# Substitutions in a minibinder against a cyanobacterial ParB/Sulfiredoxin domain-containing protein

The target was a ParB/Sulfiredoxin domain-containing protein from Cyanophyceae.

Target sequence: MARKKASLNLDRLNQRATADFTAEKAYENEVNQNLKLLVFEDILDRPGGDARPLNDKHVQELVDSILVLGLITPLTVDRHGHLLAGGHRREALYQIKLAHPDQYARLFPEGIPVRVVDIDAAADAVDALQIEIEENTQRKNFTVTEIREAAKKLETAGYKRLRGRPKTGEKSLKRELAKVFRLSEDRIQRILNDSAPKGRRTPTFSPESAIATVEKWSKQLADNEDLALGPIQGQLKKLLGELRKLPPSKP

Starting minibinder: SKKEEAKRMKKLYKAMKKTSDELQDEMDRLLEYMPPGSELAKQLYELMESFDDLMESEKEKVEKAKQ

Structure prediction before any mutation:
């Protein structure tokens, strides 16, 4: 059944790719210029032939979720179309193309979303590995609203809010959202449980309030000397620096 | 004893997790008001990831203490 096109997820990616937030577009143009649509056959196997075994259960779960949501996270390829990241997603797309050709055509009428990285995977194997690692950590620009919209679609398609281990044949909403958005299941559960406070109108962003909040976090963490904070202290300082660059709230 | 130390470590982990969850919920609220793809949004996502990593590391310490 093809109730909808992949245009919602693709529209979100396209909106982010074309959005104009500031007069300085130089840093954002590199990411936007690297998103393309490729015909499935132009996505090539990585040279070197070292294919990790695919997990059939994971592939099937991706088939089911892609049929509902489309491809939320683009594949990553080098400049020649060699796959750098997204092997399970690529296999799921192949299975959809074979088993559901009409729905495949509706979901991907202009091709499969890919991120193109300007390297040659055969010549730059260390760079290719580094990009695969970065891709696993960089895709987290989704809002809570976007995640909740995907949750509604999955629930309509039969995914369930399970408290425990899914029984045979059950599809866990929390686990699938965690895979799709690359977030912890714990964080997904918090997003699914969160509700807007009653009576609250949409509050406006306040740089002063955000600074105060981050300063509160910094103090709370500094008071706990037993934590190995790693990069968190530096990240908080960097975040404060960016917040302090913002113009003050207008009256 | 080992049993008492493991119980103490589990209690400490739960307190840290509660703090991390509260901070990450506040970060999620801030993200709702940030321009998509902004530098601020990127930094909040990176910070949330670091908290997830910290909590996973602390959870592993508790699991090892039970053994």
């Amino acid at each position: 059944m093809a109730r909808k096109k992949a245009s919602l997820n693709l529209d979100r990616l396209n909106q982010r790719a074309t959005a104009d937030f500031t007069a300085e577009k130089a840093y954002e143009n590199e990411v936007n210029q690297n998103l393309k649509l490729l015909v499935f056959e132009d996505i090539l196997d990585r040279p070197g032939g070292d294919a990790r075994p695919l997990n059939d259960k994971h592939v099937q779960e991706l088939v089911d979720s892609i049929l509902v949501l489309g491809l939320i996270t683009p594949l990553t390829v080098d400049r020649h179309g060699h796959l750098l990241a997204g092997g399970h997603r690529r296999e799921a797309l192949y299975q959809i193309k074979l088993a559901h050709p009409d729905q495949y055509a509706r979901l991907f009428p202009e091709g499969i979303p890919v991120r193109v990285v300007d390297i040659d995977a055969a010549a730059d194997a260390v760079d290719a590995l580094q990009i695969e690692i970065e891709e696993n950590t960089q895709r987290k620009n989704f809002t809570v609203t976007e995640i909740r919209e995907a949750a509604k679609k999955l629930e309509t398609a039969g995914y369930k809010r399970l408290r425990g281990r899914p029984k045979t044949g059950e599809k866990s909403l929390k686990r699938e959202l965690a895979k799709v958005f690359r977030l912890s299941e714990d964080r997904i559960q918090r997003i699914l449980n969160d509700s807007a406070p009653k009576g609250r109108r949409t509050p406006t962003f306040s740089p002063e309030s955000a600074i105060a909040t981050v300063e509160k976090w910094s103090k709370q963490l500094a008071d706990n000397e037993d934590l190995a904070l790693g990069p968190i202290q530096g990240q908080l300082k960097k975040l404060l620096g960016e917040l302090r660059k913002l113009p003050p709230s207008k009256p | 004893s080992k049993k008492e130390e493991a119980k103490r470590m589990k209690k400490l982990y739960k307190a840290m997790k509660k703090t991390s969850d509260e901070l990450q919920d506040e970060m999620d609220r801030l993200l709702e008001y940030m321009p998509p793809g902004s530098e601020l949004a990127k930094q909040l996502y990176e910070l949330m990831e670091s908290f997830d990593d910290l909590m996973e590391s602390e959870k592993e310490k508790v699991e090892k203490a039970k053994q």

Every structure and binding outcome described here was predicted by computation, not measured.

## Candidate 1

The P36T+Y45Q+L54Q variant looked like a far worse predicted binder than the template, which was the starting design. In the binder's second helix, Tyr45 had rested on target Lys140 and Asn141, and Leu54 on target Ile232; loop residue Pro36 had no stable partner. Glutamine offers less nonpolar surface at both helical sites, but without a reliable model of the complex, the cause remained uncertain.

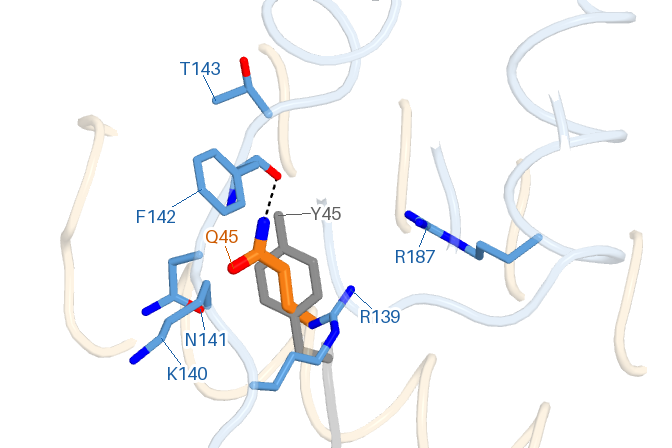
Binder substitution Y45Q near target Lys140, Asn141 and Phe142, with the old side chain gray, the new one orange and target residues blue. Each close-up shows one of several predicted models, with close polar atoms joined by dashes; only those that persist from model to model count as bonds in the text.

## Candidate 2

For R29M+E39D+E49D+S50A, predicted affinity was lower than the template's. Binder Met29 reached target Arg201, and Asp49 formed a salt bridge with target Arg139. However, binder Ala50 lost serine's hydrogen bond to target Gln235 and only grazed Ile232, while Asp39 traded packing against target Glu242 for a close approach of like charges. Those costs may have outweighed the gains.

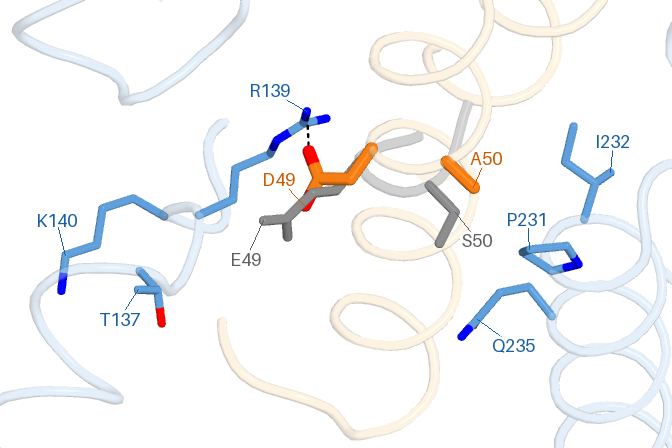
Binder substitutions S50A and E49D near target Arg139, Ile232 and Gln235.

## Candidate 3

Judged against the template, M16L+D28Y+K42E+Y45F diminished predicted binding. In the binder's first helix, Met16 had touched target Leu227, and Asp28 had paired with target Arg187, a salt bridge tyrosine cannot make. Binder Lys42 had no regular contact, and Y45F removed only a hydroxyl. The variant could not be placed confidently, leaving the loss unexplained.

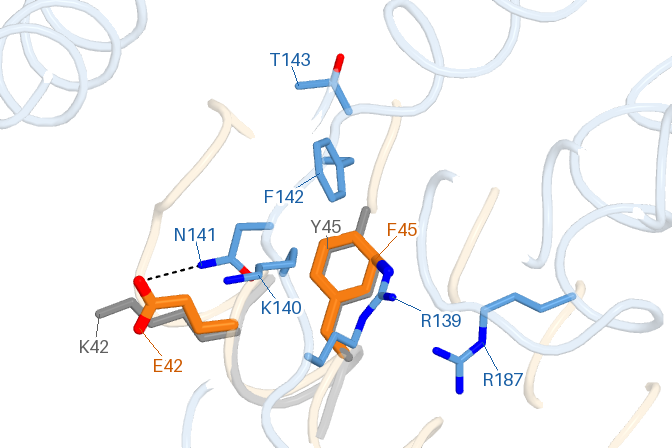
Binder substitutions Y45F and K42E, with target Arg139 through Thr143 and Arg187.

## Candidate 4

The L23M variant looked like a better binder in the predictions and became the template. Leu23, in the binder's first helix, had contacted only target Trp217. Methionine kept that contact and extended to target Gln220 and Leu221. Its longer, unbranched side chain probably fitted more closely along this target helix, and as the only substitution it earned the credit.

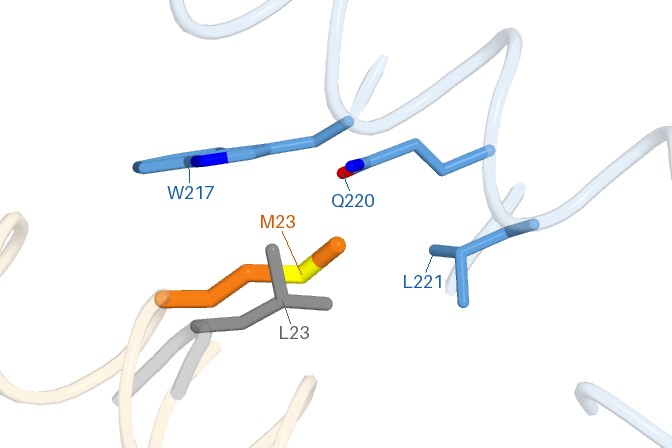
Binder substitution L23M beside target Trp217, Gln220 and Leu221.

## Candidate 5

With M27I+E39Y+L40V+L54N, computed affinity fell far below the template's. Binder Met27 had lain against target Trp217, Glu39 against Glu242, Leu40 against Glu242, Leu243 and Leu246, and Leu54 against Ile232. Shorter or more polar side chains at binder positions 27, 40 and 54 could have loosened this packing, though no dependable pose emerged to show it.

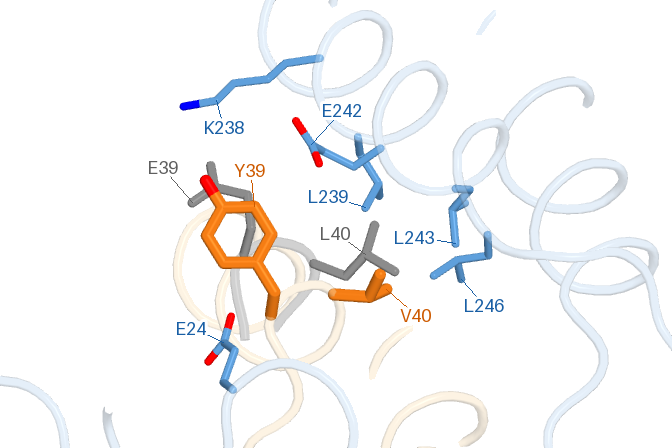
Binder substitutions L40V and E39Y near target Glu242, Leu243 and Leu246.

## Candidate 6

Relative to the template, M23Y+E26D+F51R sharply reduced predicted binding. Binder Met23 and Glu26 had both engaged target Trp217, with Glu26 also bridging to target Lys216. Binder Phe51 had covered target Leu221 and Ile232, an unpromising place for arginine's charge. Tyrosine might also have been too bulky and aspartate too short, but the modelled complex was too uncertain to tell.

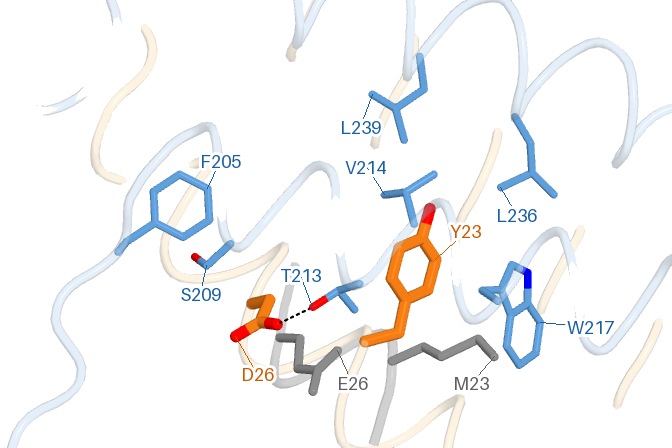
Binder substitutions M23Y and E26D near target Thr213, Val214 and Trp217.

## Candidate 7

The L30W+Y33L+E39K variant was predicted to be a better binder and became the template. Leu30, late in the binder's first helix, had touched only target Phe205 in the outgoing template; tryptophan also spread across Ala210, Thr213, Val214 and Trp217. Binder Leu33 gave up tyrosine's hydrogen bond to the target Pro203 backbone but lay along Pro203, Thr204 and Phe205.

Binder Lys39 formed a salt bridge with target Glu242, although it approached the like-charged Lys245. Filling a largely hydrophobic hollow and complementing Glu242 were both plausible benefits, but these substitutions were not tested separately.

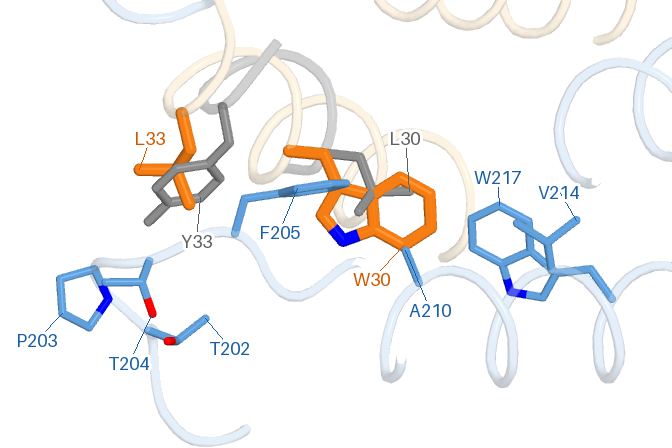
Binder substitutions L30W and Y33L with target Pro203, Phe205, Ala210, Val214 and Trp217.

## Candidate 8

For E49S, predicted affinity was similar to the template's, so the template stayed. At this position in the binder's second helix, glutamate and serine both rested against target Arg139. The negative charge apparently contributed little, despite its basic neighbour.

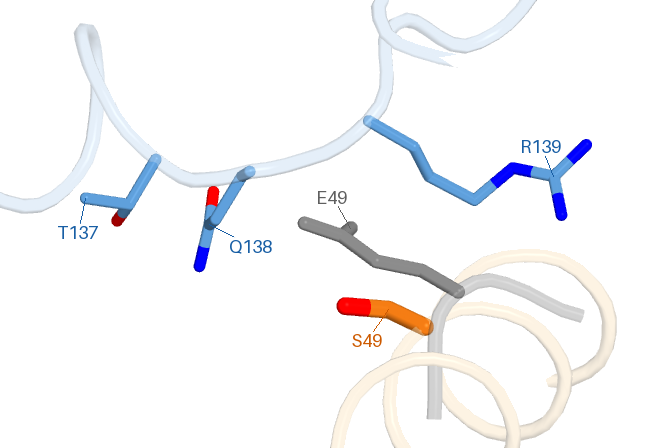
Binder substitution E49S beside target Thr137, Gln138 and Arg139.

## Candidate 9

Judged against the template, R29S+L40I+E58D left predicted binding about the same and was not kept. Binder Ser29 gained a hydrogen bond to the target Thr204 backbone, and Ile40 added target Glu242 and Leu246 to leucine's contact with Leu243. Meanwhile, binder Asp58 approached the like-charged target Asp226, and binder Phe51 and Leu54 lost target Leu221 and Ile232, respectively. Gains and losses may have cancelled.

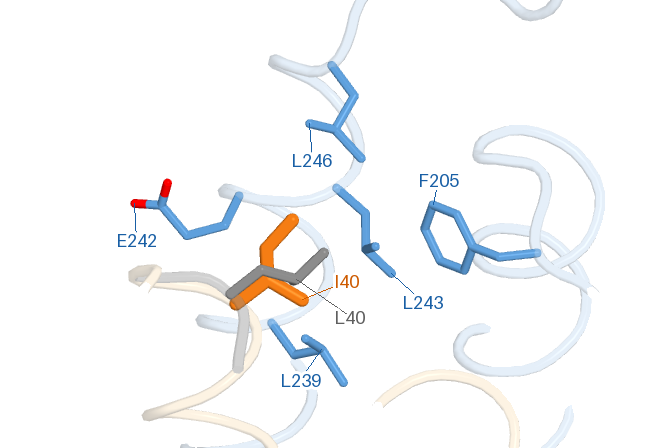
Binder substitution L40I near target Glu242, Leu243 and Leu246.

## Candidate 10

The L12A+K17I+D21E variant looked neither better nor worse than the template in the predictions and was set aside. Binder Ala12 lost leucine's faint contact with target Asn224 and Asp226. Binder Ile17 lost the salt bridge to target Asp186, and Glu21 touched target Arg190 without aspartate's ion pair. New bridges from binder Asp52 to target Arg187 and Lys59 to Asp186 suggested that these charged contacts were replaceable.

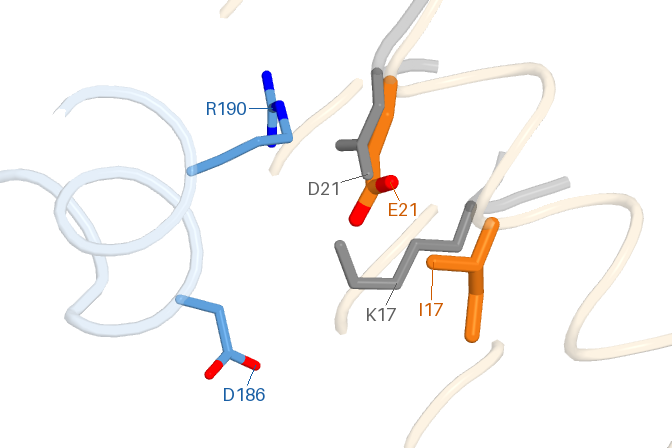
Binder substitutions D21E and K17I opposite target Asp186 and Arg190.

## Candidate 11

With D28F, computed affinity stayed close to that of the template, which was retained. Binder Asp28 had touched target Val144 and bridged to Arg187; phenylalanine instead nestled against Val144, Leu183 and Ile191. The binder shifted, its Asp25 took over the Arg187 bridge, and its Glu32 lost hydrogen bonds to target Thr145. The added hydrophobic contact brought no net gain.

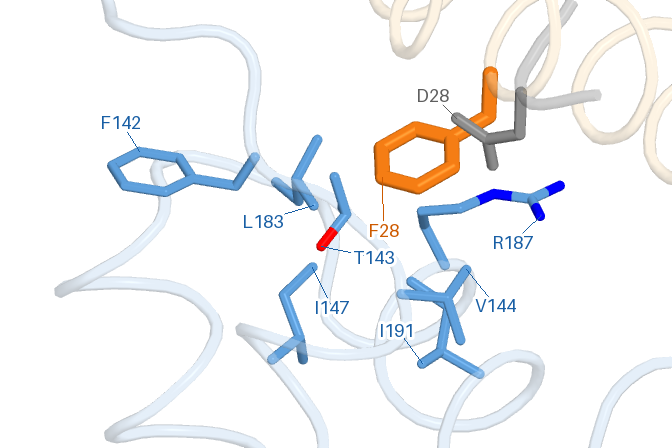
Binder substitution D28F among target Val144, Leu183, Arg187 and Ile191.

## Candidate 12

Compared with the template, Y45F made no appreciable difference to predicted binding and was not carried forward. Binder Phe45 preserved tyrosine's packing on target Asn141 and Phe142. The hydrogen bond to the Phe142 backbone disappeared, while the binder's own backbone bonded to target Arg139. The hydroxyl thus seemed dispensable, making Y45F an unlikely sole cause of candidate 3's decline.

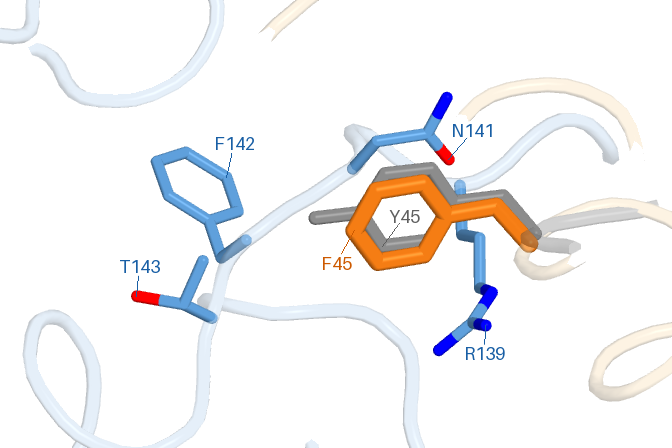
Binder substitution Y45F beside target Arg139, Asn141 and Phe142.

## Candidate 13

The Q24D+L40M+E46R+S50M variant looked about equal to the template as a predicted binder and did not replace it. Binder Met40 added target Glu242 and Leu246 as partners, Arg46 settled against target Gln235, and Met50 exchanged serine's hydrogen bond for broader packing on target Pro231, Ile232 and Gln235. Binder Asp24 lost glutamine's hydrogen bond to target Arg187. The pose also moved, parting binder Met23 from target Leu221 and perhaps offsetting the gains.

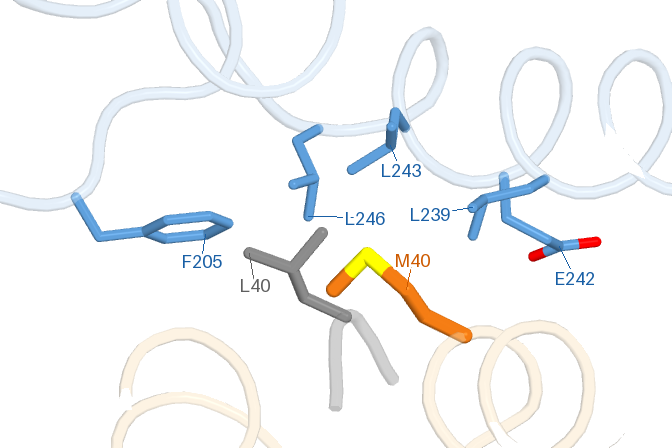
Binder substitution L40M with target Leu239, Glu242, Leu243 and Leu246.

## Candidate 14

For M16R+Q43L+E46D, predicted affinity was similar, and the template stood. Binder Arg16 kept methionine's contact with target Leu227 and added a salt bridge to Asp226. Binder Leu43 touched target Lys238, Leu239 and Glu242, where glutamine had reached only Glu242, and the binder's Asp46 backbone hydrogen-bonded to target Gln235. The pose shifted, and the contacts did not explain why these additions brought no benefit.

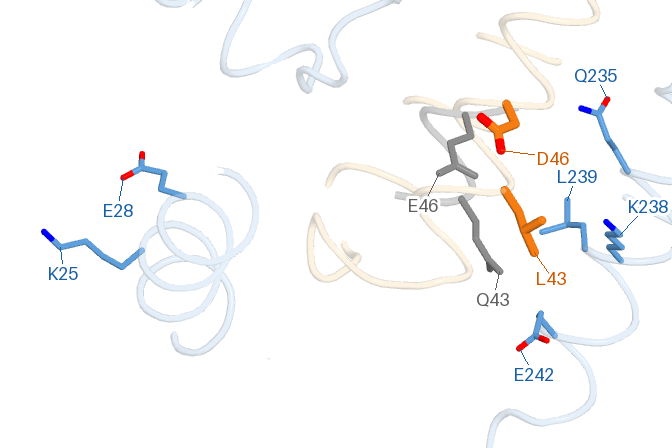
Binder substitutions Q43L and E46D near target Gln235, Lys238, Leu239 and Glu242.

## Candidate 15

Judged against the template, M23L+W30I+K42L+Y45F greatly diminished predicted binding. In a shifted pose, binder Leu23 lost target Leu221, and Ile30 retained only target Phe205 from tryptophan's broad footprint. Binder Phe45 moved from target Asn141 and Phe142 to Lys140, while position 42 still lacked a partner. Since Y45F alone was neutral and Met23 had already outperformed leucine, lost packing around target Trp217 was the likeliest explanation.

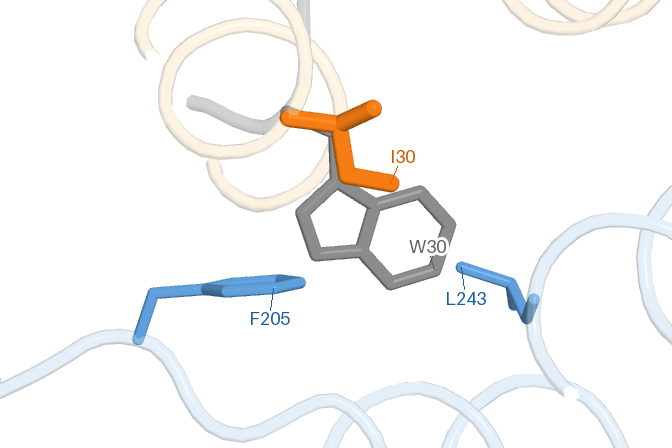
Binder substitution W30I with target Phe205 and Leu243, the old binder superimposed on the new pose.

## Candidate 16

The L12Q+E32K+Q43L+F51M variant looked like a better predicted binder than the template and was adopted. Binder Gln12 hydrogen-bonded to target Asn224, which leucine had only brushed. Binder Leu43 again extended to target Lys238 and Leu239, and Met51 preserved phenylalanine's contacts with target Leu221 and Ile232. Binder Lys32 gave up glutamate's hydrogen bonds to target Val144 and Thr145, and the pose shifted. No substitution could be singled out, especially as Q43L had also appeared in a neutral candidate.

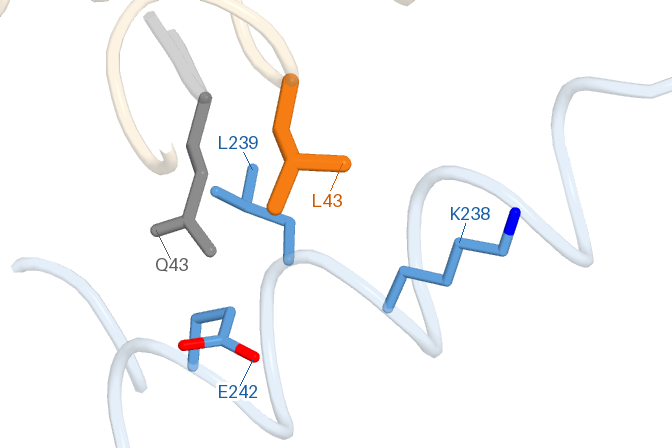
Binder substitution Q43L against target Lys238, Leu239 and Glu242.

## The resulting design

Candidate 16 was the best overall, carrying L12Q+L23M+L30W+E32K+Y33L+E39K+Q43L+F51M. It was predicted to bind far better than the starting design, with a confidently modelled interface.

Final sequence: SKKEEAKRMKKQYKAMKKTSDEMQDEMDRWLKLMPPGSKLAKLLYELMESMDDLMESEKEKVEKAKQ

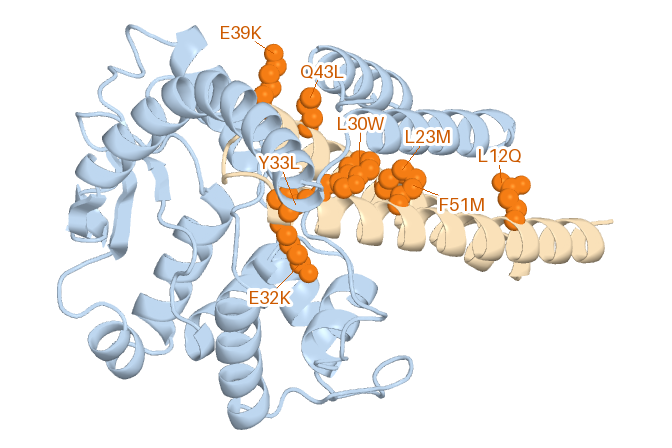
The final complex, with the target pale blue, the binder pale orange and side chains that differ from the start as orange spheres.

## What the predictions favored

The predictions favored broad hydrophobic coverage of the target's C-terminal region. On the binder's first helix, this meant methionine at 23 against target Trp217 and Leu221, the only gain traced to a single substitution. It also meant a large aromatic at 30 between target Phe205 and Trp217, flanked by nonpolar Met27 and Leu33.

On the binder's second helix, the favored design placed nonpolar side chains at 40, 43 and 44 against target Leu239 and Leu243, and at 47, 51 and 54 around Ile232. Leucine, isoleucine and methionine all appeared acceptable at 40, as did either tyrosine or phenylalanine at 45. At the edges, binder Lys39 complemented target Glu242 and Gln12 bonded to target Asn224, though neither was tested alone. Charged contacts around target Asp186, Arg187 and Arg190 seemed more interchangeable.

The predictions argued against returning to leucine at binder position 23. More tentatively, because the substitutions came in groups, they disfavored tyrosine at 23, a smaller side chain at 30 or 40, aspartate facing target Glu242, and charged or polar residues at 51 and 54.